# Designing a minibinder against an Asp23/Gls24 family protein

A tyrosine on a helix, flanked by a patch of aliphatic side chains, marks this site on the Asp23/Gls24 family envelope stress response protein of Calorimonas adulescens.

Target sequence: MAMAVYTKELGTVEISDDVVAAIAGLVTLEIKGVANMSGGVVDGITEVIGRKNLAKGIKVKSNERDVTIDANIVINYGDSIPEVSDNIQRKIKNDVEKYTGLNVVGVNVHVVGISQPEEAKNQQASREDTLQDVVQTT

Starting binder, 70 residues: DALERFRAAVEERIRILARFFSERGYDLQSVDVVPDPDDPNILTIEMEFRDRETGEPVYFNFTGRFRDLQ

The two are predicted to dock like this:
């Protein structure tokens, strides 16, 4: 269970992994270049069958005050994976720490797919100048 | 005095989280503060949000543990 330390003299505030995951997921979707969150193996079995899941694609591991966050994302075709991933890491760390008070010790971004926009697919799908970005396929 | 400052910190956390979710389409509907039956210094804060688009509830909680320094 993730734990936030408010002050040492007053006590602690412990925030559930669900809250952390929801924050991380929502802010990740705000990053330019992120097409979607992927439920994958992380949380896809139970969450897919019933309701909207704000934690989709996010796995939170906590040890007292420290949390590690794994984000599984689908990136838009043509966007820079390193740049998008860096932006996600910074945003998640800053906002999770801001809104929860936890210490984010790591953010691991897993690009599990690419979403091709119809305009790029329609216009220049076969042009060679779009192959410079390293895209994790399968 | 210390308890009051702790309570204020918990209320601020509720407000911060409510703002974060409200800006993203989830409106806070209720907050329940539930004391732990075995330890009066432990409070569970249960929050219910409503997805503005679907009307479905979303539930989150966090726990505050007050420590009276001796």
């Amino acid at each position: 269970m993730a734990m936030a330390v408010y002050t040492k003299e007053l006590g602690t505030v412990e925030i559930s992994d669900d809250v952390v995951a929801a924050i991380a997921g929502l802010v990740t979707l705000e990053i330019k270049g992120v097409a979607n969150m992927s439920g994958g193996v992380v949380d896809g079995i139970t969450e897919v069958i019933g309701r909207k899941n704000l934690a989709k694609g996010i796995k939170v591991k906590s040890n007292e005050r420290d949390v590690t966050i794994d984000a599984n994302i689908v990136i838009n075709y043509g966007d820079s994976i390193p740049e998008v991933s860096d932006n996600i890491q910074r945003k998640i760390k800053n906002d999770v720490e801001k809104y929860t008070g936890l210490n984010v010790v790591g953010v691991n971004v897993h690009v599990v797919g690419i979403s091709q926009p119809e305009e790029a697919k329609n216009q220049q799908a076969s042009r060679e100048d779009t192959l410079q970005d390293v895209v994790q396929t399968t | 005095d210390a308890l009051e400052r702790f309570r204020a910190a918990v209320e601020e956390r509720i407000r911060i989280l409510a703002r974060f979710f409200s800006e993203r389409g989830y409106d806070l509907q209720s907050v329940d503060v539930v004391p732990d039956p075995d330890d009066p210094n432990i409070l569970t804060i249960e929050m219910e949000f409503r997805d503005r688009e679907t009307g479905e509830p979303v539930y989150f909680n966090f726990t505050g543990r007050f420590r009276d320094l001796q």

All structures and binding outcomes here were predicted by computation, and none was measured. Each step introduced mutations into the template, the best design up to that point, and was compared with it.

## Step 1: A9I and F20I

On the binder's first helix, Ala9 touched the target's Tyr6, and Phe20 lay against the target's Ile23, Leu26, Val27 and Tyr99. With isoleucine at both positions, the design ranked far worse and could not be placed reliably. A shorter, beta-branched side chain may cover Phe20's patch poorly, though either mutation could be responsible.

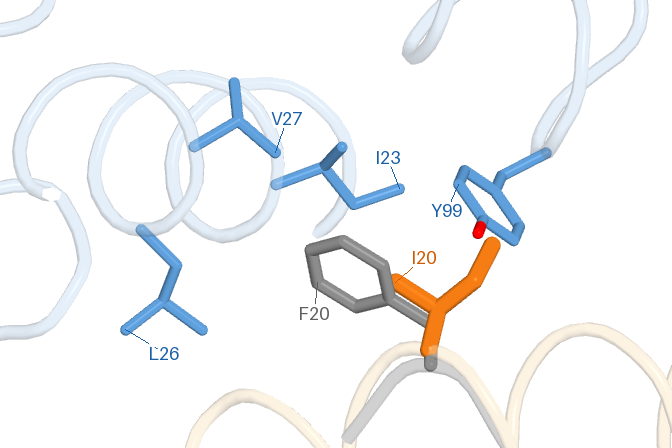
F20I overlaid on the earlier pose, with the old side chain gray, the new one orange, and target Ile23, Leu26, Val27 and Tyr99 blue. Dashes in these pictures mark polar contacts in a single prediction; only those that persist from model to model count as bonds in the text.

## Step 2: F6L

Phe6, early in the same helix, rested on the target's Leu10. Leucine came out behind in the prediction. It only grazed Leu10, probably because it lacks the ring's reach.

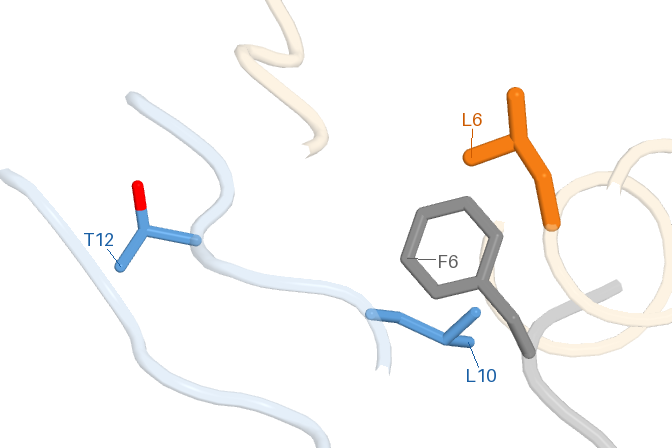
F6L with target Leu10 and Thr12.

## Step 3: F21S and R67K

The binder's helical Phe21 contacted the target's Ala22 and Leu26. Its loop residue Arg67 leaned on the target's Lys8 and hydrogen-bonded to the backbones of Lys8 and Leu10. The double mutant ranked far worse, with no dependable pose. Losing a hydrophobic ring seems the likelier cause, since lysine keeps the charge at 67, but the mutations were not separated.

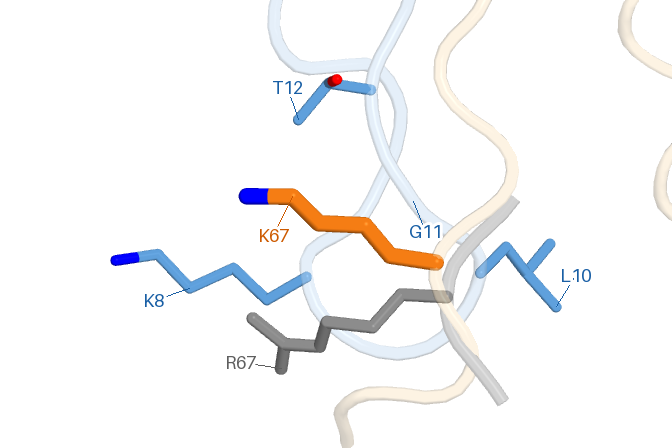
R67K overlaid on the earlier pose, with target Lys8, Leu10, Gly11 and Thr12.

## Step 4: F60L

Phe60, on the binder's third strand, sat against the target's Asp18, Val19, Ala22 and Leu54. Leucine ranked better, and this design became the template. Leu60 kept all those partners except Leu54. Elsewhere, the binder's Phe21 reached the target's Ile23, while its Arg13 let go of the target's Tyr6. The smaller side chain may have let the surfaces settle together more comfortably.

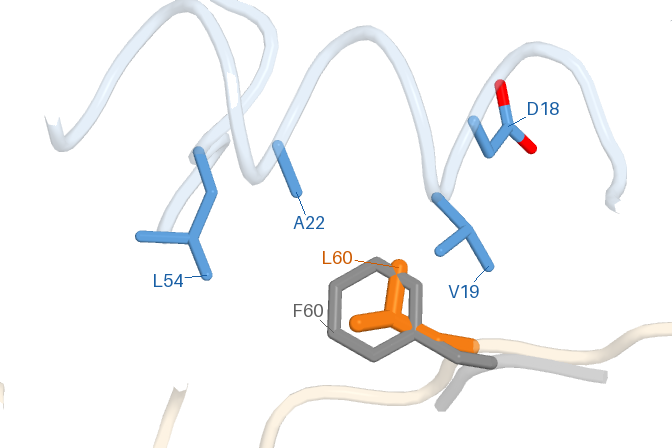
F60L with target Asp18, Val19, Ala22 and Leu54.

## Step 5: A9M and P57T

In the new template, neither Ala9 on the helix nor Pro57 on the third strand held a steady target contact. The pair of mutations came out ahead in the prediction, and both were carried forward.

Met9 merely brushed the target's Gly11, Thr12 and Val13. Thr57 formed backbone hydrogen bonds with the target's Gly50 and Lys52, and the binder's Tyr26, Glu56 and Val58 closed on that lysine. Proline has no backbone NH to donate, so replacing it plausibly allowed this pairing, although neither mutation was tested alone.

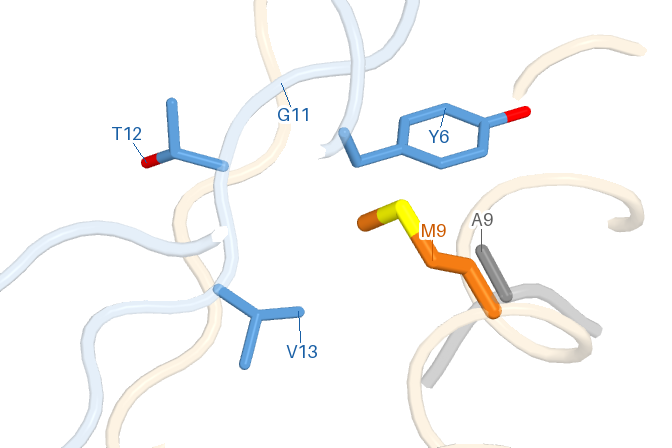
A9M with target Tyr6, Gly11, Thr12 and Val13.

## Step 6: M9N and R67Y

Met9 had only its light contacts, and Arg67 was bonded through its backbone to the target's Leu10. This variant fell far behind in the prediction. Asn9 touched the target's Tyr6, while Tyr67 kept the backbone bond and met the target's Gly11. These contacts do not explain the drop.

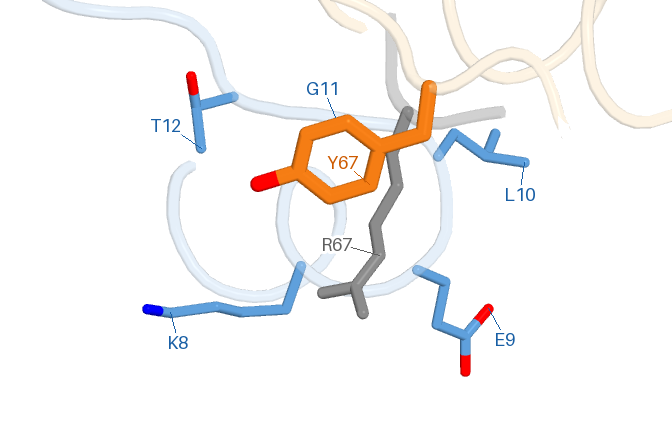
R67Y with target Lys8, Glu9, Leu10, Gly11 and Thr12.

## Step 7: L60M

Leu60 covered the target's Asp18, Val19 and Ala22. Methionine ranked worse. It retained only Val19, and the binder's Thr57 and Val58 lost contacts with the target's Gly50 and Lys52, respectively. A compact, branched side chain seems to fit here better than a flexible, unbranched one.

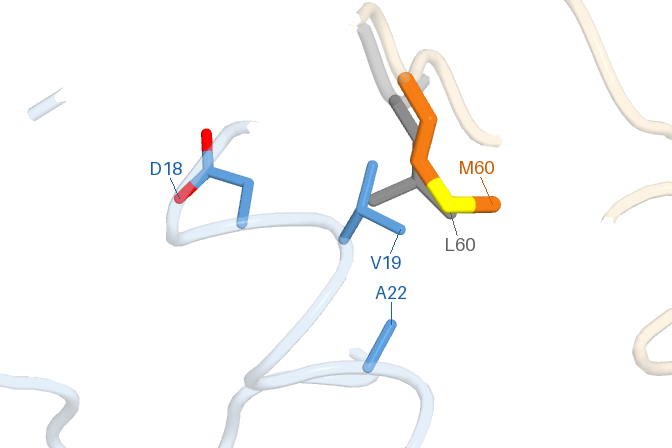
L60M with target Asp18, Val19 and Ala22.

## Step 8: F21R

Phe21 now lay against the target's Ala22, Leu26 and Leu54. With arginine there, the design ranked far worse and its placement was uncertain. Burying a charge among these nonpolar side chains would probably be costly.

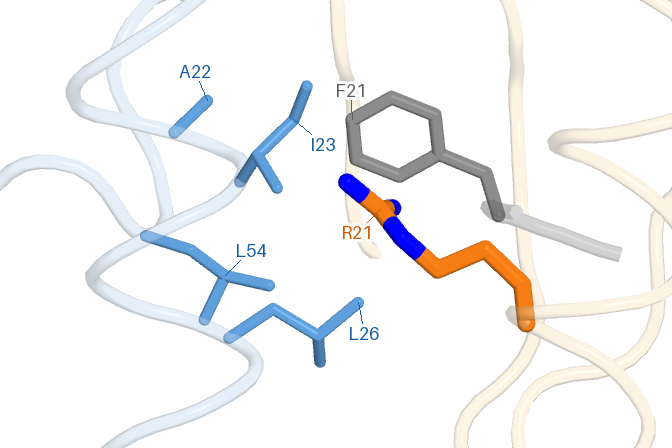
F21R with target Ala22, Ile23, Leu26 and Leu54.

## Step 9: F21Q

Glutamine replaced the same ring, facing the target's Ala22, Leu26 and Leu54. It came out far behind in the prediction, again without a trustworthy pose. Since glutamine is neutral, charge alone cannot explain the results at this position. Serine, arginine and glutamine all lack phenylalanine's broad hydrophobic face.

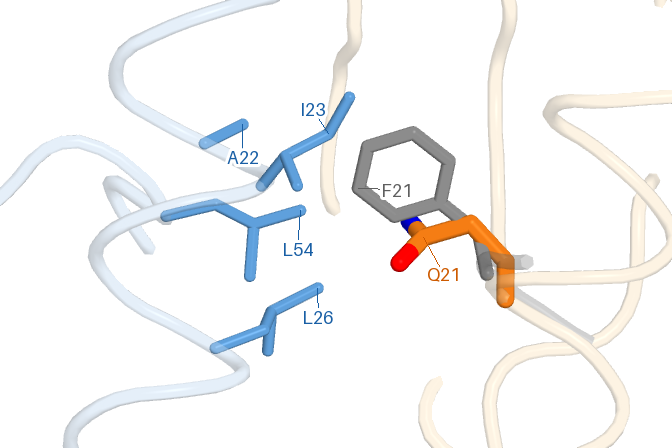
F21Q with target Ala22, Ile23, Leu26 and Leu54.

## Step 10: F20L and N61R

Phe20 spanned the target's Ile23, Leu26, Val27 and Tyr99, while Asn61, on the third strand, hydrogen-bonded through its backbone to the target's Ser16. Together the mutations ranked far worse. Arg61 preserved that bond, but Leu20 fell short of Val27, and the binder's Phe21 and Leu60 both lost the target's Ala22. Poorer filling at 20 is a plausible cause, though Arg61 may have contributed.

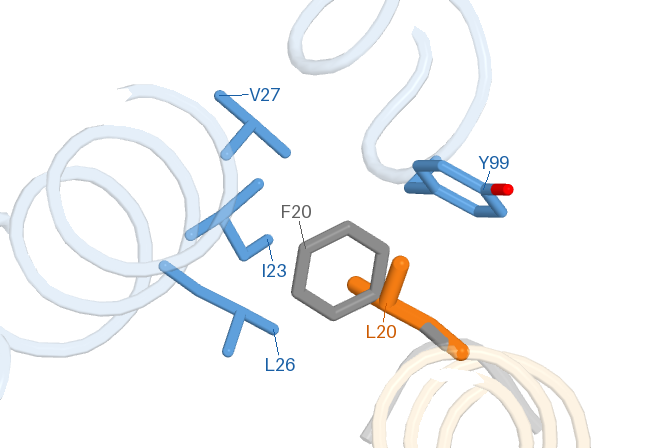
F20L with target Ile23, Leu26, Val27 and Tyr99.

## Step 11: F6L and F66M

Phe6 rested on the target's Leu10, and Phe66, on the third strand, skimmed the target's Leu10 and Gly11. The prediction put this variant behind the template. Leu6 now only brushed Gly11, and Met66 grazed Leu10. F6L had already ranked worse alone, so it may account for the result.

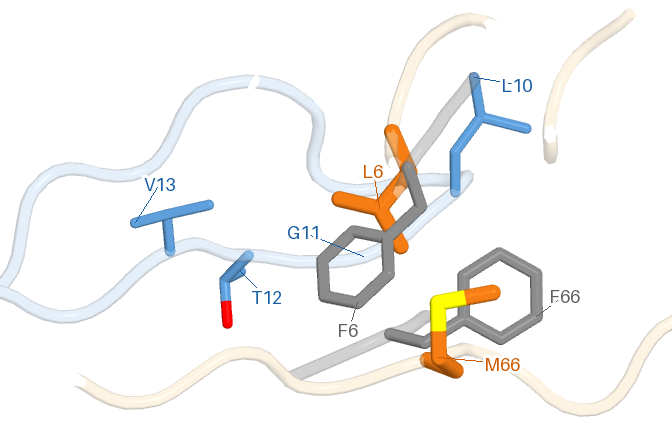
F6L and F66M with target Leu10, Gly11, Thr12 and Val13.

## Step 12: E23G and Y26F

The binder's helical Glu23 made glancing contact with the target's Tyr99. Tyr26, on the binder's first strand, lay against the target's Leu26, Lys52 and Leu54 and hydrogen-bonded to Lys52. The variant ranked about level, and the template was kept. Gly23 had no steady contact, while Phe26 kept the packing without the hydrogen bond. The ring therefore seems more important than its hydroxyl.

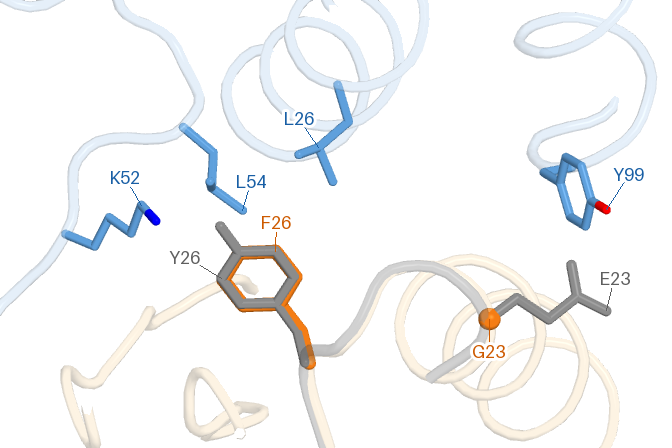
Y26F and E23G with target Leu26, Lys52, Leu54 and Tyr99.

## Step 13: E23K and L60H

Glu23 sat at the fringe of the target's Tyr99, and Leu60 against the target's Asp18, Val19 and Ala22. The combination came out far behind in the prediction. Lys23 stayed peripheral. His60 hydrogen-bonded to Asp18 and touched Val19 but lost Ala22, and the binder's Phe21 and Tyr26 also lost packing. A polar bond may be poor compensation for hydrophobic fit, although the charge reversal at 23 could also matter.

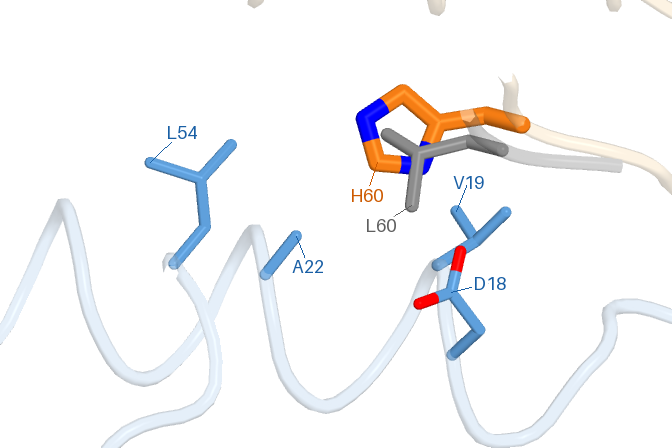
L60H with target Asp18, Val19, Ala22 and Leu54.

## Step 14: F20A

This mutation alone removed the ring lying on the target's Ile23, Leu26, Val27 and Tyr99. The design ranked far worse. Ala20 reached only Tyr99, and new contacts from the binder's Phe21 and Arg24 did not make up the loss. Together with the isoleucine and leucine variants, this suggests that the patch needs a large hydrophobic side chain.

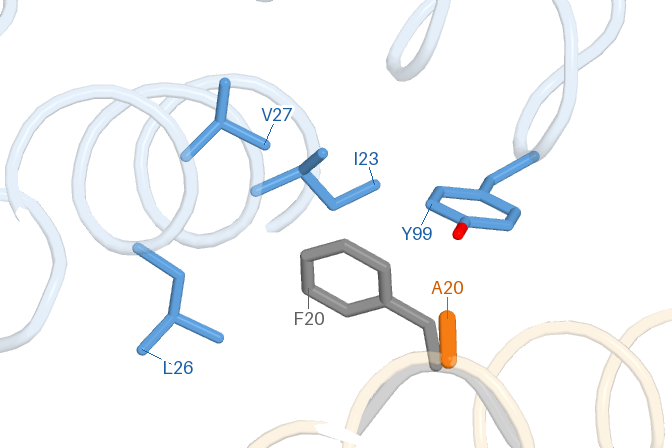
F20A with target Ile23, Leu26, Val27 and Tyr99.

## Step 15: R24A

The binder's helical Arg24 touched the target's Leu26 and formed salt bridges with its Glu30 and Asp95, while lying near its like-charged Lys91. Alanine ranked worse. It kept the Leu26 contact but lost the salt bridges, which apparently outweighed any repulsion from Lys91.

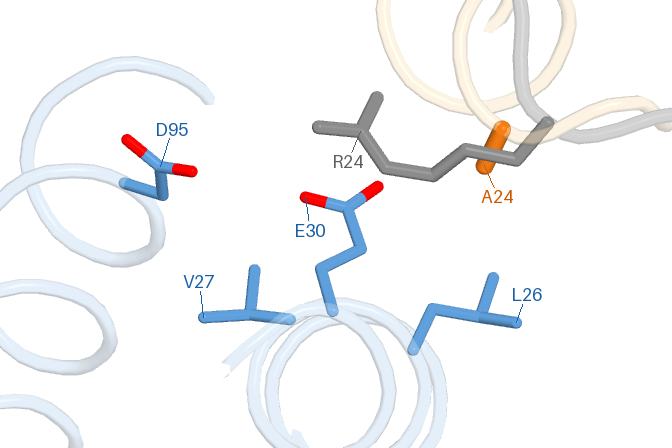
R24A with target Leu26, Val27, Glu30 and Asp95.

## Step 16: Y59E and T63I

On the third strand, Tyr59 leaned on the target's Arg51, and Thr63 paired backbone to backbone with the target's Glu14. This design came out ahead in the prediction, and both mutations were kept. Glu59 formed a salt bridge with Arg51, while Ile63 preserved the pairing and added side-chain packing on Glu14. Charge complementarity and a strand-favoring hydrophobic residue could each have helped.

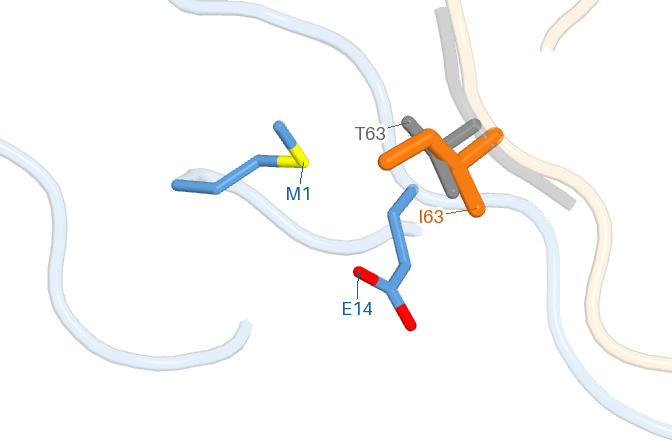
T63I with target Met1 and Glu14.

## The design with A9M, P57T, Y59E, F60L and T63I

Step 16 gave the best design overall. It ranked far better than the starting binder, and its interface was predicted with confidence.

Final sequence: DALERFRAMVEERIRILARFFSERGYDLQSVDVVPDPDDPNILTIEMEFRDRETGETVELNFIGRFRDLQ

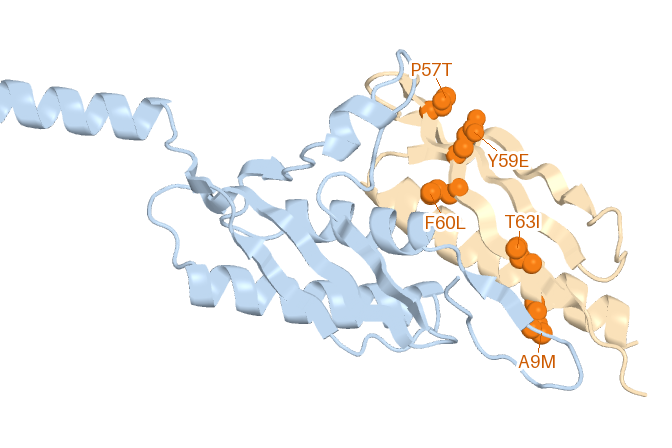
The final complex, with the target pale blue, the binder pale orange and the side chains changed from the start as orange spheres.

## What the target wants from a binder

The predictions favor a hydrophobic center built on the binder's Phe20 and Phe21, covering the target's Ala22, Ile23, Leu26, Val27, Leu54 and Tyr99. Beside them, binder position 60 did best with leucine against the target's Asp18, Val19 and Ala22. Position 26 appeared to accept either tyrosine or phenylalanine, and position 6 preferred phenylalanine to leucine.

Around that center, the favored design paired its backbone with the target, using positions 61, 63, 65 and 67 along the target's Leu10 to Ser16, and position 57 at the target's Gly50 and Lys52. It also matched charges, setting Arg24 against the target's Glu30 and Glu59 against the target's Arg51. The benefits of Met9, Thr57, Glu59 and Ile63 were predicted only in pairs.

The predictions argue against smaller side chains at binder position 20, polar ones at 21, methionine and probably histidine at 60, and removing the arginine at 24. Proline at 57 is probably best avoided too, since it cannot donate a backbone hydrogen bond.